The target is an ankyrin repeat domain-containing protein from an Alphaproteobacteria bacterium.

Target sequence: MPFTKTRCTASSATLARIVQARDAIRSHDYAALNGLLAAGLNPNIPAPDGRYLVHDAILFDASGTSIDLLVHYHANLDARWTQYLNWTPAHVAWFAGRADIVEKLRRLGADIELEDTRGWSARRAMPCPITQIEGQLKFGALSMLVGHTTERPIFNSGHIA

Starting binder, an 82-residue minibinder: PSLKEAIRLELIQILKLFIRSRAKVMRELARAIEKVERMIEKSGGEEREELERVLEQLKEDYGRQAHIKSLFEEDLEEVKNQ

This is the structural model for those sequences.
């Protein structure tokens, strides 16, 4: 059962500001995002689709700047996307191919051991890093073999909405 | 489109992103597996044993990514049928 419905409890004015913050994240308009948060927008209110701003920051802002800004305003880095597998931001980052963002989230205090409804954590879903094997074998050709599995920016394209 | 339909359409696009990401990782693992297999052909002794352990890990990772991709594909079909 990967999908559940989430009841929306925030006022329509608050939801409109959440949508504005999502739009700011998608357009990389950090002045607009900061303005909303500084004016008191609670980053810990989900949008009608059940995602929090931190999930959108990962999906739509490759730079990580939106994550930093949200953290400054006390966003919950363990927020659950209850409408899809109870995913944390770390799950979103891992399955979008952003191991660097998973590590960033961990350094910022996220619990990468939290499990989704299928029993996976961002940490446990990670394969053994090929680069760990490279360090043990010390073969120059092997380092070239593993060095660039980390191509990333899925979310700066127009491929989502 | 209604709010509910807009949410559904965006979820479809997000699931496609995850599927593409898994497919890309699988292609890279397949290339890594092929390279390690060629290295094993030219190796012996302790070096070969280490390379064989690497190959086993790569194949296990490939299988896991294929499984995860198939689960996202099932989720995508479920959303499409809503």
């Amino acid at each position: 059962m990967p999908f559940t419905k989430t009841r929306c409890t925030a006022s329509s004015a608050t939801l409109a500001r959440i949508v504005q913050a999502r739009d700011a994240i998608r357009s990389h308009d950090y002045a607009a995002l900061n303005g909303l948060l500084a004016a008191g927008l609670n980053p810990n209110i989900p949008a009608p689709d059940g995602r929090y701003l931190v999930h959108d920051a990962i999906l739509f802002d490759a730079s990580g700047t939106s994550i930093d800004l949200l953290v400054h305003y006390h966003a919950n880095l363990d927020a659950r996307w209850t409408q899809y597998l109870n995913w944390t931001p770390a799950h979103v980052a891992w399955f979008a191919g952003r191991a660097d963002i998973v590590e960033k989230l961990r350094r910022l205090g996220a619990d990468i051991e939290l499990e989704d409804t299928r029993g996976w954590s961002a940490r446990r879903a990670m394969p053994c890093p090929i680069t760990q094997i490279e360090g043990q074998l010390k073969f120059g050709a092997l380092s070239m073999l593993v060095g660039h599995t980390t191509e990333r920016p899925i979310f700066n394209s127009g491929h989502i909405a | 489109p209604s709010l509910k339909e807009a949410i559904r359409l965006e979820l479809i696009q997000i699931l496609k992103l995850f599927i593409r990401s898994r497919a890309k990782v699988m292609r890279e693992l397949a290339r890594a597996i092929e390279k390690v297999e060629r290295m094993i052909e030219k190796s012996g002794g302790e070096e070969r044993e280490e390379l064989e352990r690497v190959l086993e890990q790569l194949k296990e990772d490939y299988g896991r990514q294929a499984h995860i991709k198939s689960l996202f594909e099932e989720d995508l079909e479920e959303v499409k049928n809503q």

Every structure and outcome here reflects a computational prediction of the interface, not a laboratory measurement.

## Variant 1: Asp75Gln

The predicted effect of Asp75Gln on target engagement was a large drop from the starting design, the first incumbent. On the binder's second helix, Asp75 had packed against target Pro2, Phe3 and Tyr84, hydrogen bonded to Tyr84 and formed a salt bridge with target Arg118. Glutamine kept only the packing on Tyr84, and nearby binder Leu71 also lost Arg118. A neutral amide cannot form a salt bridge, which may explain part of the damage.

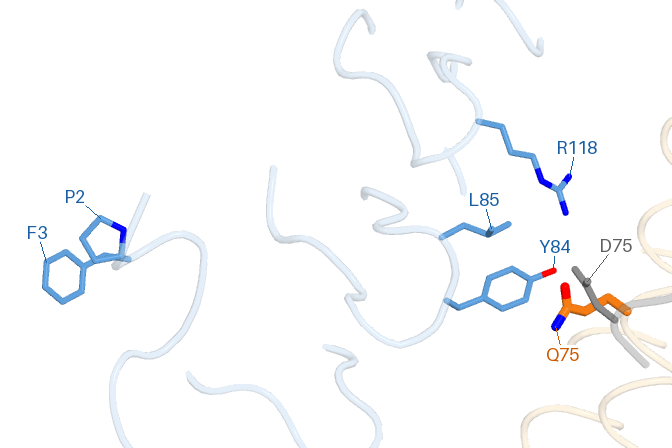
Asp75Gln, with the old side chain in gray, the new one in orange and target residues, including Phe3, Tyr84 and Arg118, in blue. In every panel, a dashed line is a polar contact in that particular model; some don't hold up in repeat predictions, and the text doesn't count them.

## Variant 2: Asp75Glu

With Asp75Glu, the binder's predicted affinity fell steeply. Glutamate preserved the negative charge, yet it too kept only the packing on target Tyr84. The binder shifted, and its first helix lost contacts with target Pro48, Phe95 and Ile160. Charge alone was evidently not enough. Both replacements were a carbon longer than aspartate, suggesting that the site needed a short reach. Asp75 stayed.

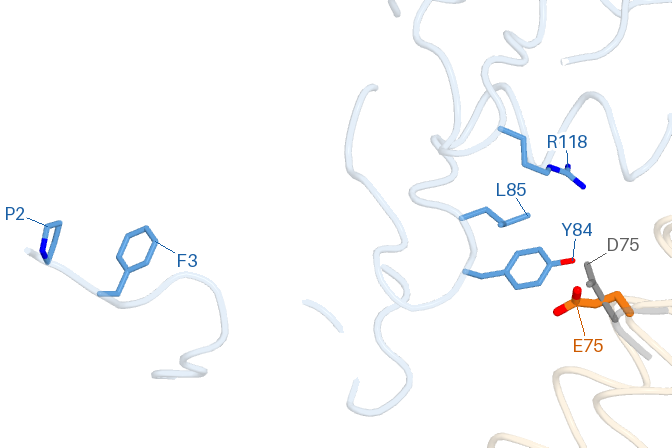
Asp75Glu beside target Pro2, Phe3, Tyr84 and Arg118.

## Variant 3: Glu28Thr

Glu28Thr left the binder, by prediction, neither tighter nor looser than the incumbent. Glu28, on the first helix, had sat near the like charge of target Glu151. Threonine removed that pairing but only grazed target Leu145, while binder Leu17 and Phe18 lost touch with target Ile160 and Leu59, respectively. Any repulsion may have been mild, or its relief offset by the lost packing. The incumbent stood.

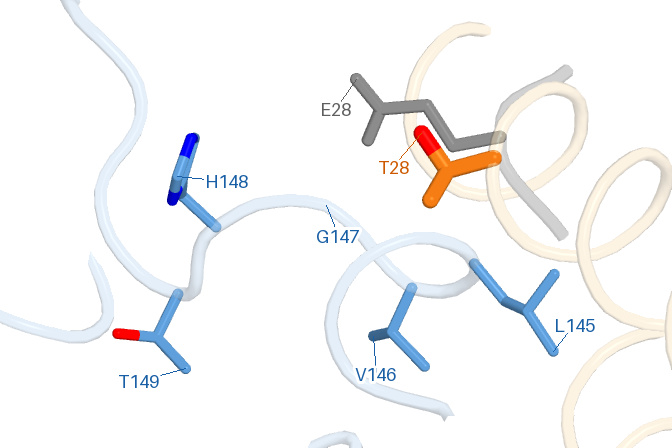
Glu28Thr near target Leu145, Val146 and His148.

## Variant 4: Glu28Gly+Glu47Ala

As far as modelled binding went, Glu28Gly+Glu47Ala was neutral. Gly28 made no lasting contact with the target, and Ala47, on the second helix, gave up the glutamate's packing on target Phe139. The binder also moved somewhat. Neither original side chain appeared essential, although opposing effects could have cancelled. Neither replacement was kept.

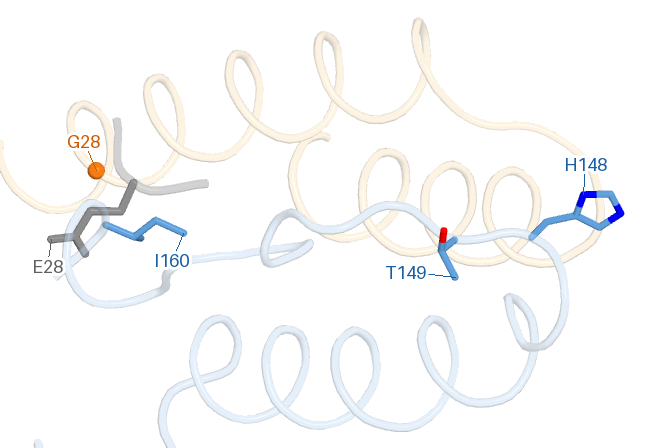
Glu28Gly near target His148, Thr149 and Ile160.

## Variant 5: Asp61Val

The prediction classed Asp61Val as affinity-neutral. Asp61, midway along the second helix, had only brushed target Cys128, whereas valine packed on the neighboring Pro129. A small hydrophobic side chain is a reasonable partner for a proline ring, but this contact brought no clear advantage, so Asp61 remained.

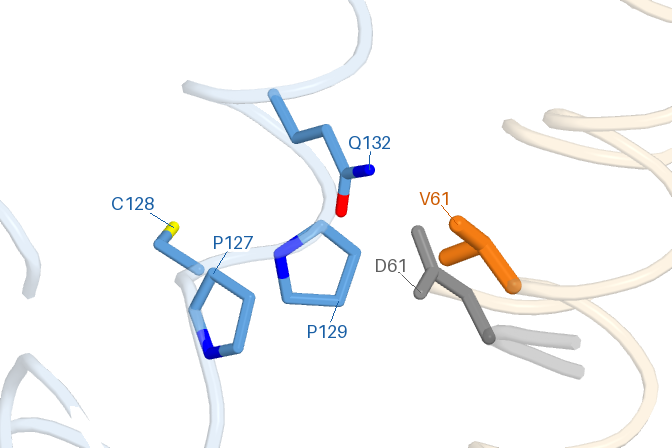
Asp61Val beside target Pro127, Cys128 and Pro129.

## Variant 6: Arg22Phe

The computed outcome of Arg22Phe was a heavy loss of engagement. The binder's Arg22, on the first helix, had packed on target Phe95 and hydrogen bonded to the backbone of Trp94 and Phe95. Phenylalanine retained the packing, but its ring cannot donate such bonds. The binder shifted, its Ser21 lost a hydrogen bond to the Phe95 backbone, and its Glu10 lost a salt bridge to the target's own Arg22. The arginine probably helped hold the whole helix in register, and it was retained.

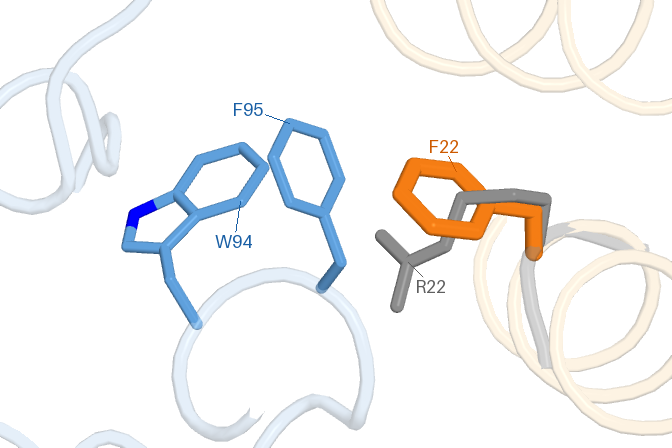
Arg22Phe beside target Trp94 and Phe95, with the old binder laid onto the new pose.

## Variant 7: Glu50Asp

The modelled effect of Glu50Asp on engagement was negligible. On the second helix, Glu50 had made only glancing contact with target Leu137, and the shorter aspartate rested against Leu142 instead. Binder Leu3 and Leu17 lost their packing on target Pro48 and Ile160. Either acid was an unlikely partner for leucines, perhaps explaining why the exchange mattered little. It was not adopted.

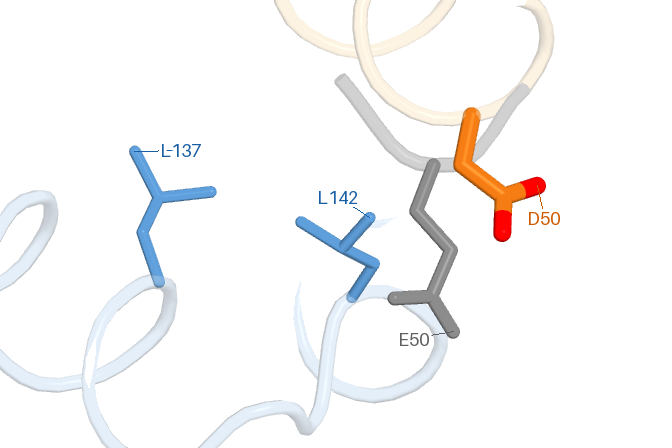
Glu50Asp near target Leu137 and Leu142.

## Variant 8: Ser21His

When Ser21His was made, predicted affinity declined. The small serine on the first helix had packed on target Ala96 and hydrogen bonded to the backbone of Phe95. Histidine lay against Ala96 and Gly97 but lost that bond. Binder Leu17 lost target Ile160, and new contacts from binder Val54 and Gln57 to target Leu137 and Gln136 did not compensate. A compact hydroxyl seemed to suit this close approach to the target backbone better than a ring, so Ser21 stayed.

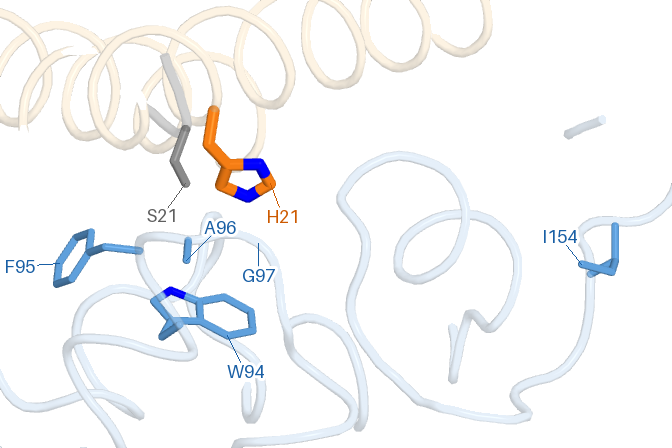
Ser21His against target Phe95, Ala96 and Gly97.

## Variant 9: Phe18Tyr

Phe18Tyr was expected to make a looser binder than the incumbent. Phe18, on the first helix, had nestled among target Leu59, Trp87, Phe95 and Ala96. Tyrosine added a hydrogen bond to the backbone of target Val92 but lost Leu59. Since that same packing had disappeared without penalty in Glu28Thr, the likelier cost was fitting a hydroxyl into a hydrophobic pocket and stripping it of water. Phe18 was kept.

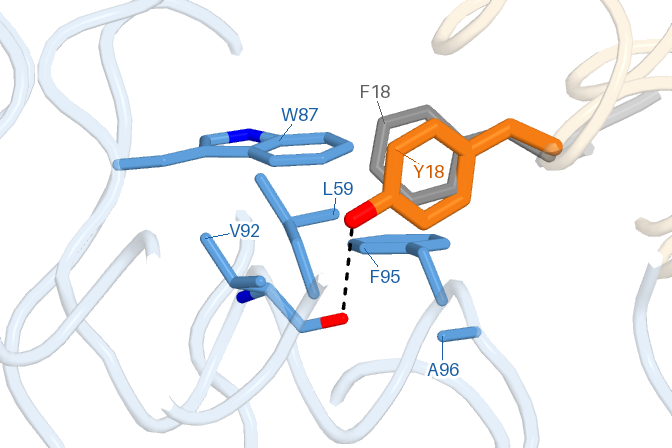
Phe18Tyr among target Leu59, Trp87, Val92, Phe95 and Ala96.

## Variant 10: Ile14Val+Arg64Leu

For predicted binding, Ile14Val+Arg64Leu was detrimental. On the first helix, valine still packed on target Leu59 and Trp81 but no longer reached Ile160. On the second, Arg64 had lightly touched target Arg124 and Met126, while leucine found no consistent partner. Binder Arg22 gained packing on target Trp94. Either a less completely filled hydrophobic site or the missing arginine could have caused the decline, and both replacements were discarded.

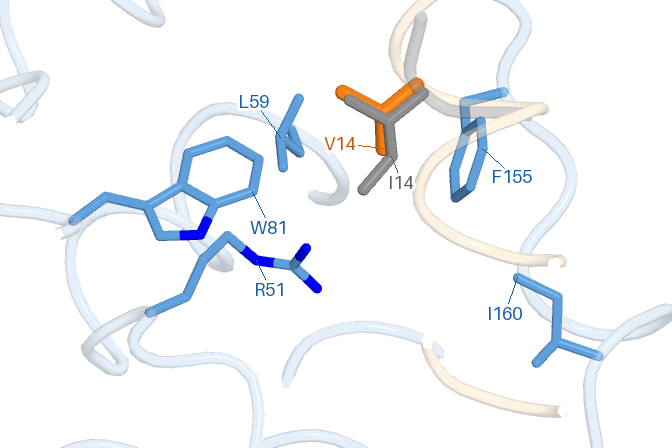
Ile14Val near target Leu59, Trp81 and Ile160.

## Variant 11: Glu28Lys+Glu78Lys

Glu28Lys+Glu78Lys fell into the affinity-neutral class in the prediction. Lys28 offered target Glu151 an opposite charge but scarcely reached it. Lys78, near the end of the second helix, lost the glutamate's packing on target Pro2 and Phe3. Elsewhere, binder Val54 gained target Leu137, while binder Leu3 and Ile7 let go of target Pro48. Threonine, glycine and lysine had now all been tolerated at position 28, suggesting that its charge mattered little. The incumbent was unchanged.

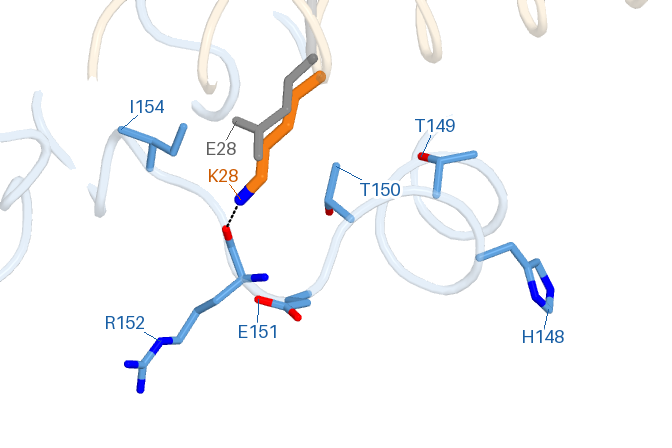
Glu28Lys near target Thr150, Glu151 and Arg152.

## Variant 12: Leu71Tyr

The modelled outcome of Leu71Tyr was essentially no change in engagement. Leu71, on the second helix, had packed on target Arg118, and the larger tyrosine reached Trp120 as well. Meanwhile, binder Leu17, Phe18 and Lys35 lost target Ile160, Leu59 and Leu145, respectively. The local gain may have been balanced by those losses along the first helix. Leu71 remained.

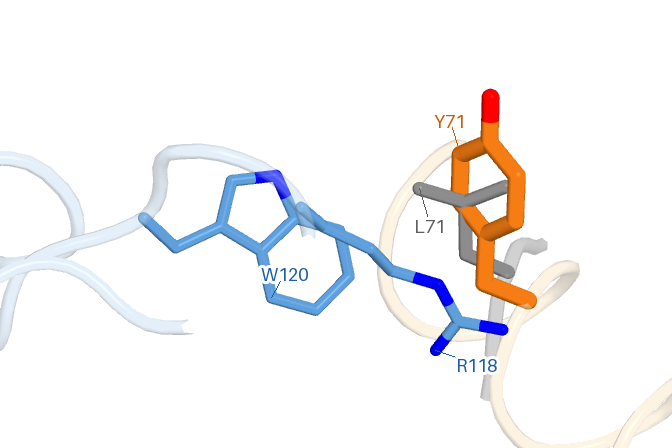
Leu71Tyr against target Arg118 and Trp120.

## Variant 13: Gln82Asn

With Gln82Asn, computed target engagement was comparable to the incumbent's. The binder's last residue had only skimmed target Phe3, and the shorter asparagine made no persistent contact. Binder Leu17 again lost target Ile160, a contact that had proved dispensable in several neutral variants. The chain end apparently contributed little, and Gln82 stayed.

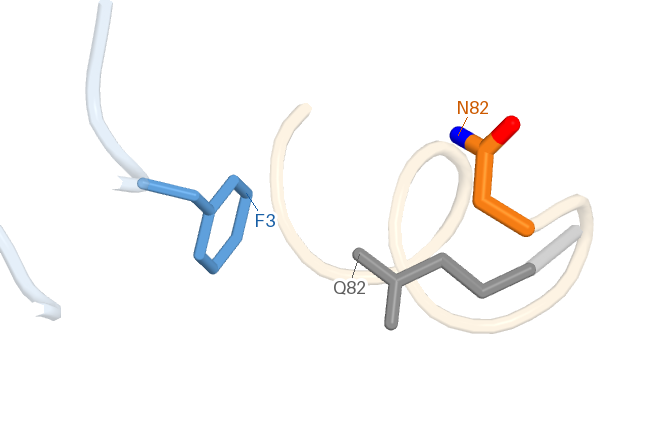
Gln82Asn near target Phe3.

## Variant 14: Leu11Met+Glu50Lys

With Leu11Met+Glu50Lys in place, predicted affinity climbed. Leu11, on the first helix, had packed on target Phe3 and Trp81, and the longer, more flexible methionine added Tyr84. Lys50 packed on target Leu137, which glutamate had only grazed, plausibly through its longer hydrocarbon stem.

Binder Val54 also met Leu137, and binder Asp61 hydrogen bonded to the backbone of target Cys128. Binder Arg22 gained packing on target Trp94 but lost its bond to the Phe95 backbone. Neither replacement had been tried alone, so the credit could not be divided. The pair was carried forward in the new incumbent.

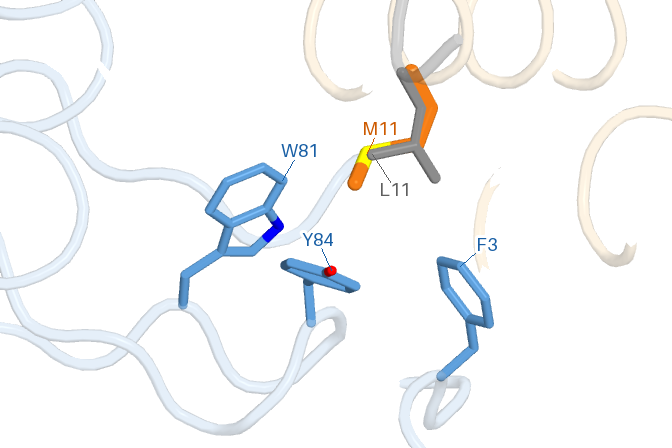
Leu11Met among target Phe3, Trp81 and Tyr84.

## Variant 15: Ile68Phe

Ile68Phe was predicted to make a tighter binder than that incumbent. In the incumbent, Ile68 on the second helix had packed only on target Phe95. Phenylalanine spanned Phe95, Trp120 and Ala125, and binder Arg64 settled against Ala125 too, although binder Val54 lost target Ile133. The broad ring probably covered this aromatic patch more fully than a branched side chain could. Phe68 joined Met11 and Lys50 in the incumbent.

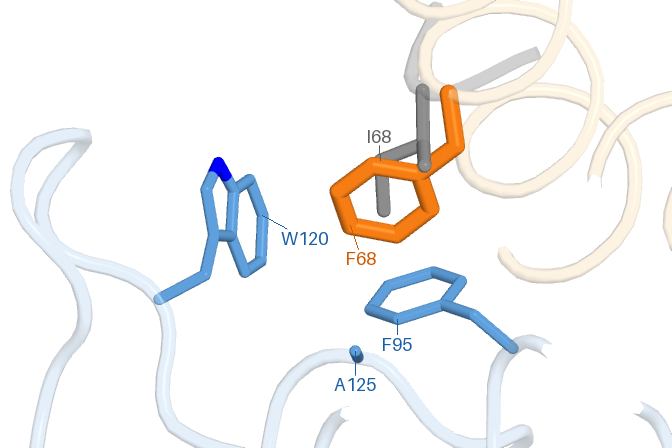
Ile68Phe against target Phe95, Trp120 and Ala125.

## Variant 16: Met11Ala+Glu74Lys

As for expected binding, Met11Ala+Glu74Lys was neutral. Alanine kept target Phe3 but lost Trp81 and Tyr84, while position 74, on the second helix, made no stable contact with either side chain. The surroundings rearranged: binder Ile14 and Leu15 traded target Trp81 and Tyr84 for Phe3, binder Ile7 gained target Thr4, and binder Asp75 lost its packing on Tyr84. This repacking may have compensated for the smaller side chain, which cautioned against treating methionine as essential. Neither replacement was kept.

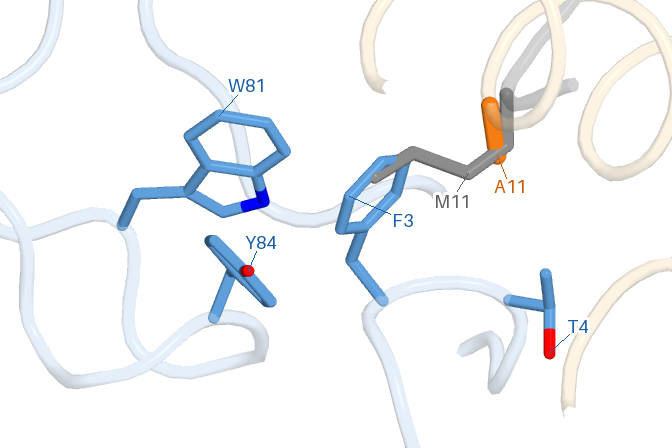
Met11Ala near target Phe3, Thr4, Trp81 and Tyr84.

## The final design

The best design carried Leu11Met+Glu50Lys+Ile68Phe. It was predicted to bind far better than the starting design, with a confidently modelled interface.

Final sequence: PSLKEAIRLEMIQILKLFIRSRAKVMRELARAIEKVERMIEKSGGEEREKLERVLEQLKEDYGRQAHFKSLFEEDLEEVKNQ

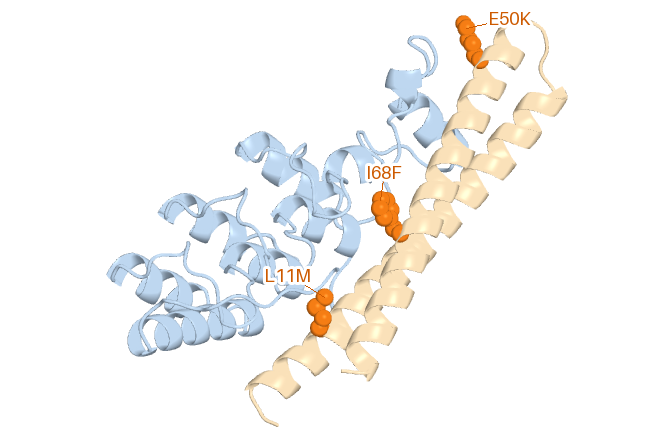
The whole final complex, with the target in pale blue, the binder in pale orange and the side chains that differ from the start as orange spheres.

## What this target wants

The predictions favored hydrophobic coverage of the target's aromatic residues. Binder Phe18 filled the pocket of target Leu59, Trp87, Phe95 and Ala96, with binder Phe72 also on Trp87 and Phe95. Binder Phe68 extended that coverage to target Trp120 and Ala125, the only predicted gain traceable to a single replacement. Binder Met11, Ile14 and Leu15 covered the patch around target Phe3, Trp81 and Tyr84. Met11 and Lys50 were favored as a pair, although position 11 seemed adaptable, and Ile14 and Arg64 were best left alone because changing them together lowered predicted binding.

The predictions also favored precisely fitted polar anchors: a short acid at binder position 75 for target Tyr84 and Arg118, and a small hydroxyl at 21 and an arginine at 22 for the target backbone around Phe95. They argued against lengthening Asp75 even with its charge intact, replacing Ser21 or Arg22 with a ring, or adding a hydroxyl to Phe18. The replacements tried at binder positions 28, 47, 61, 71, 74, 78 and 82, some only in pairs, left predicted binding about the same.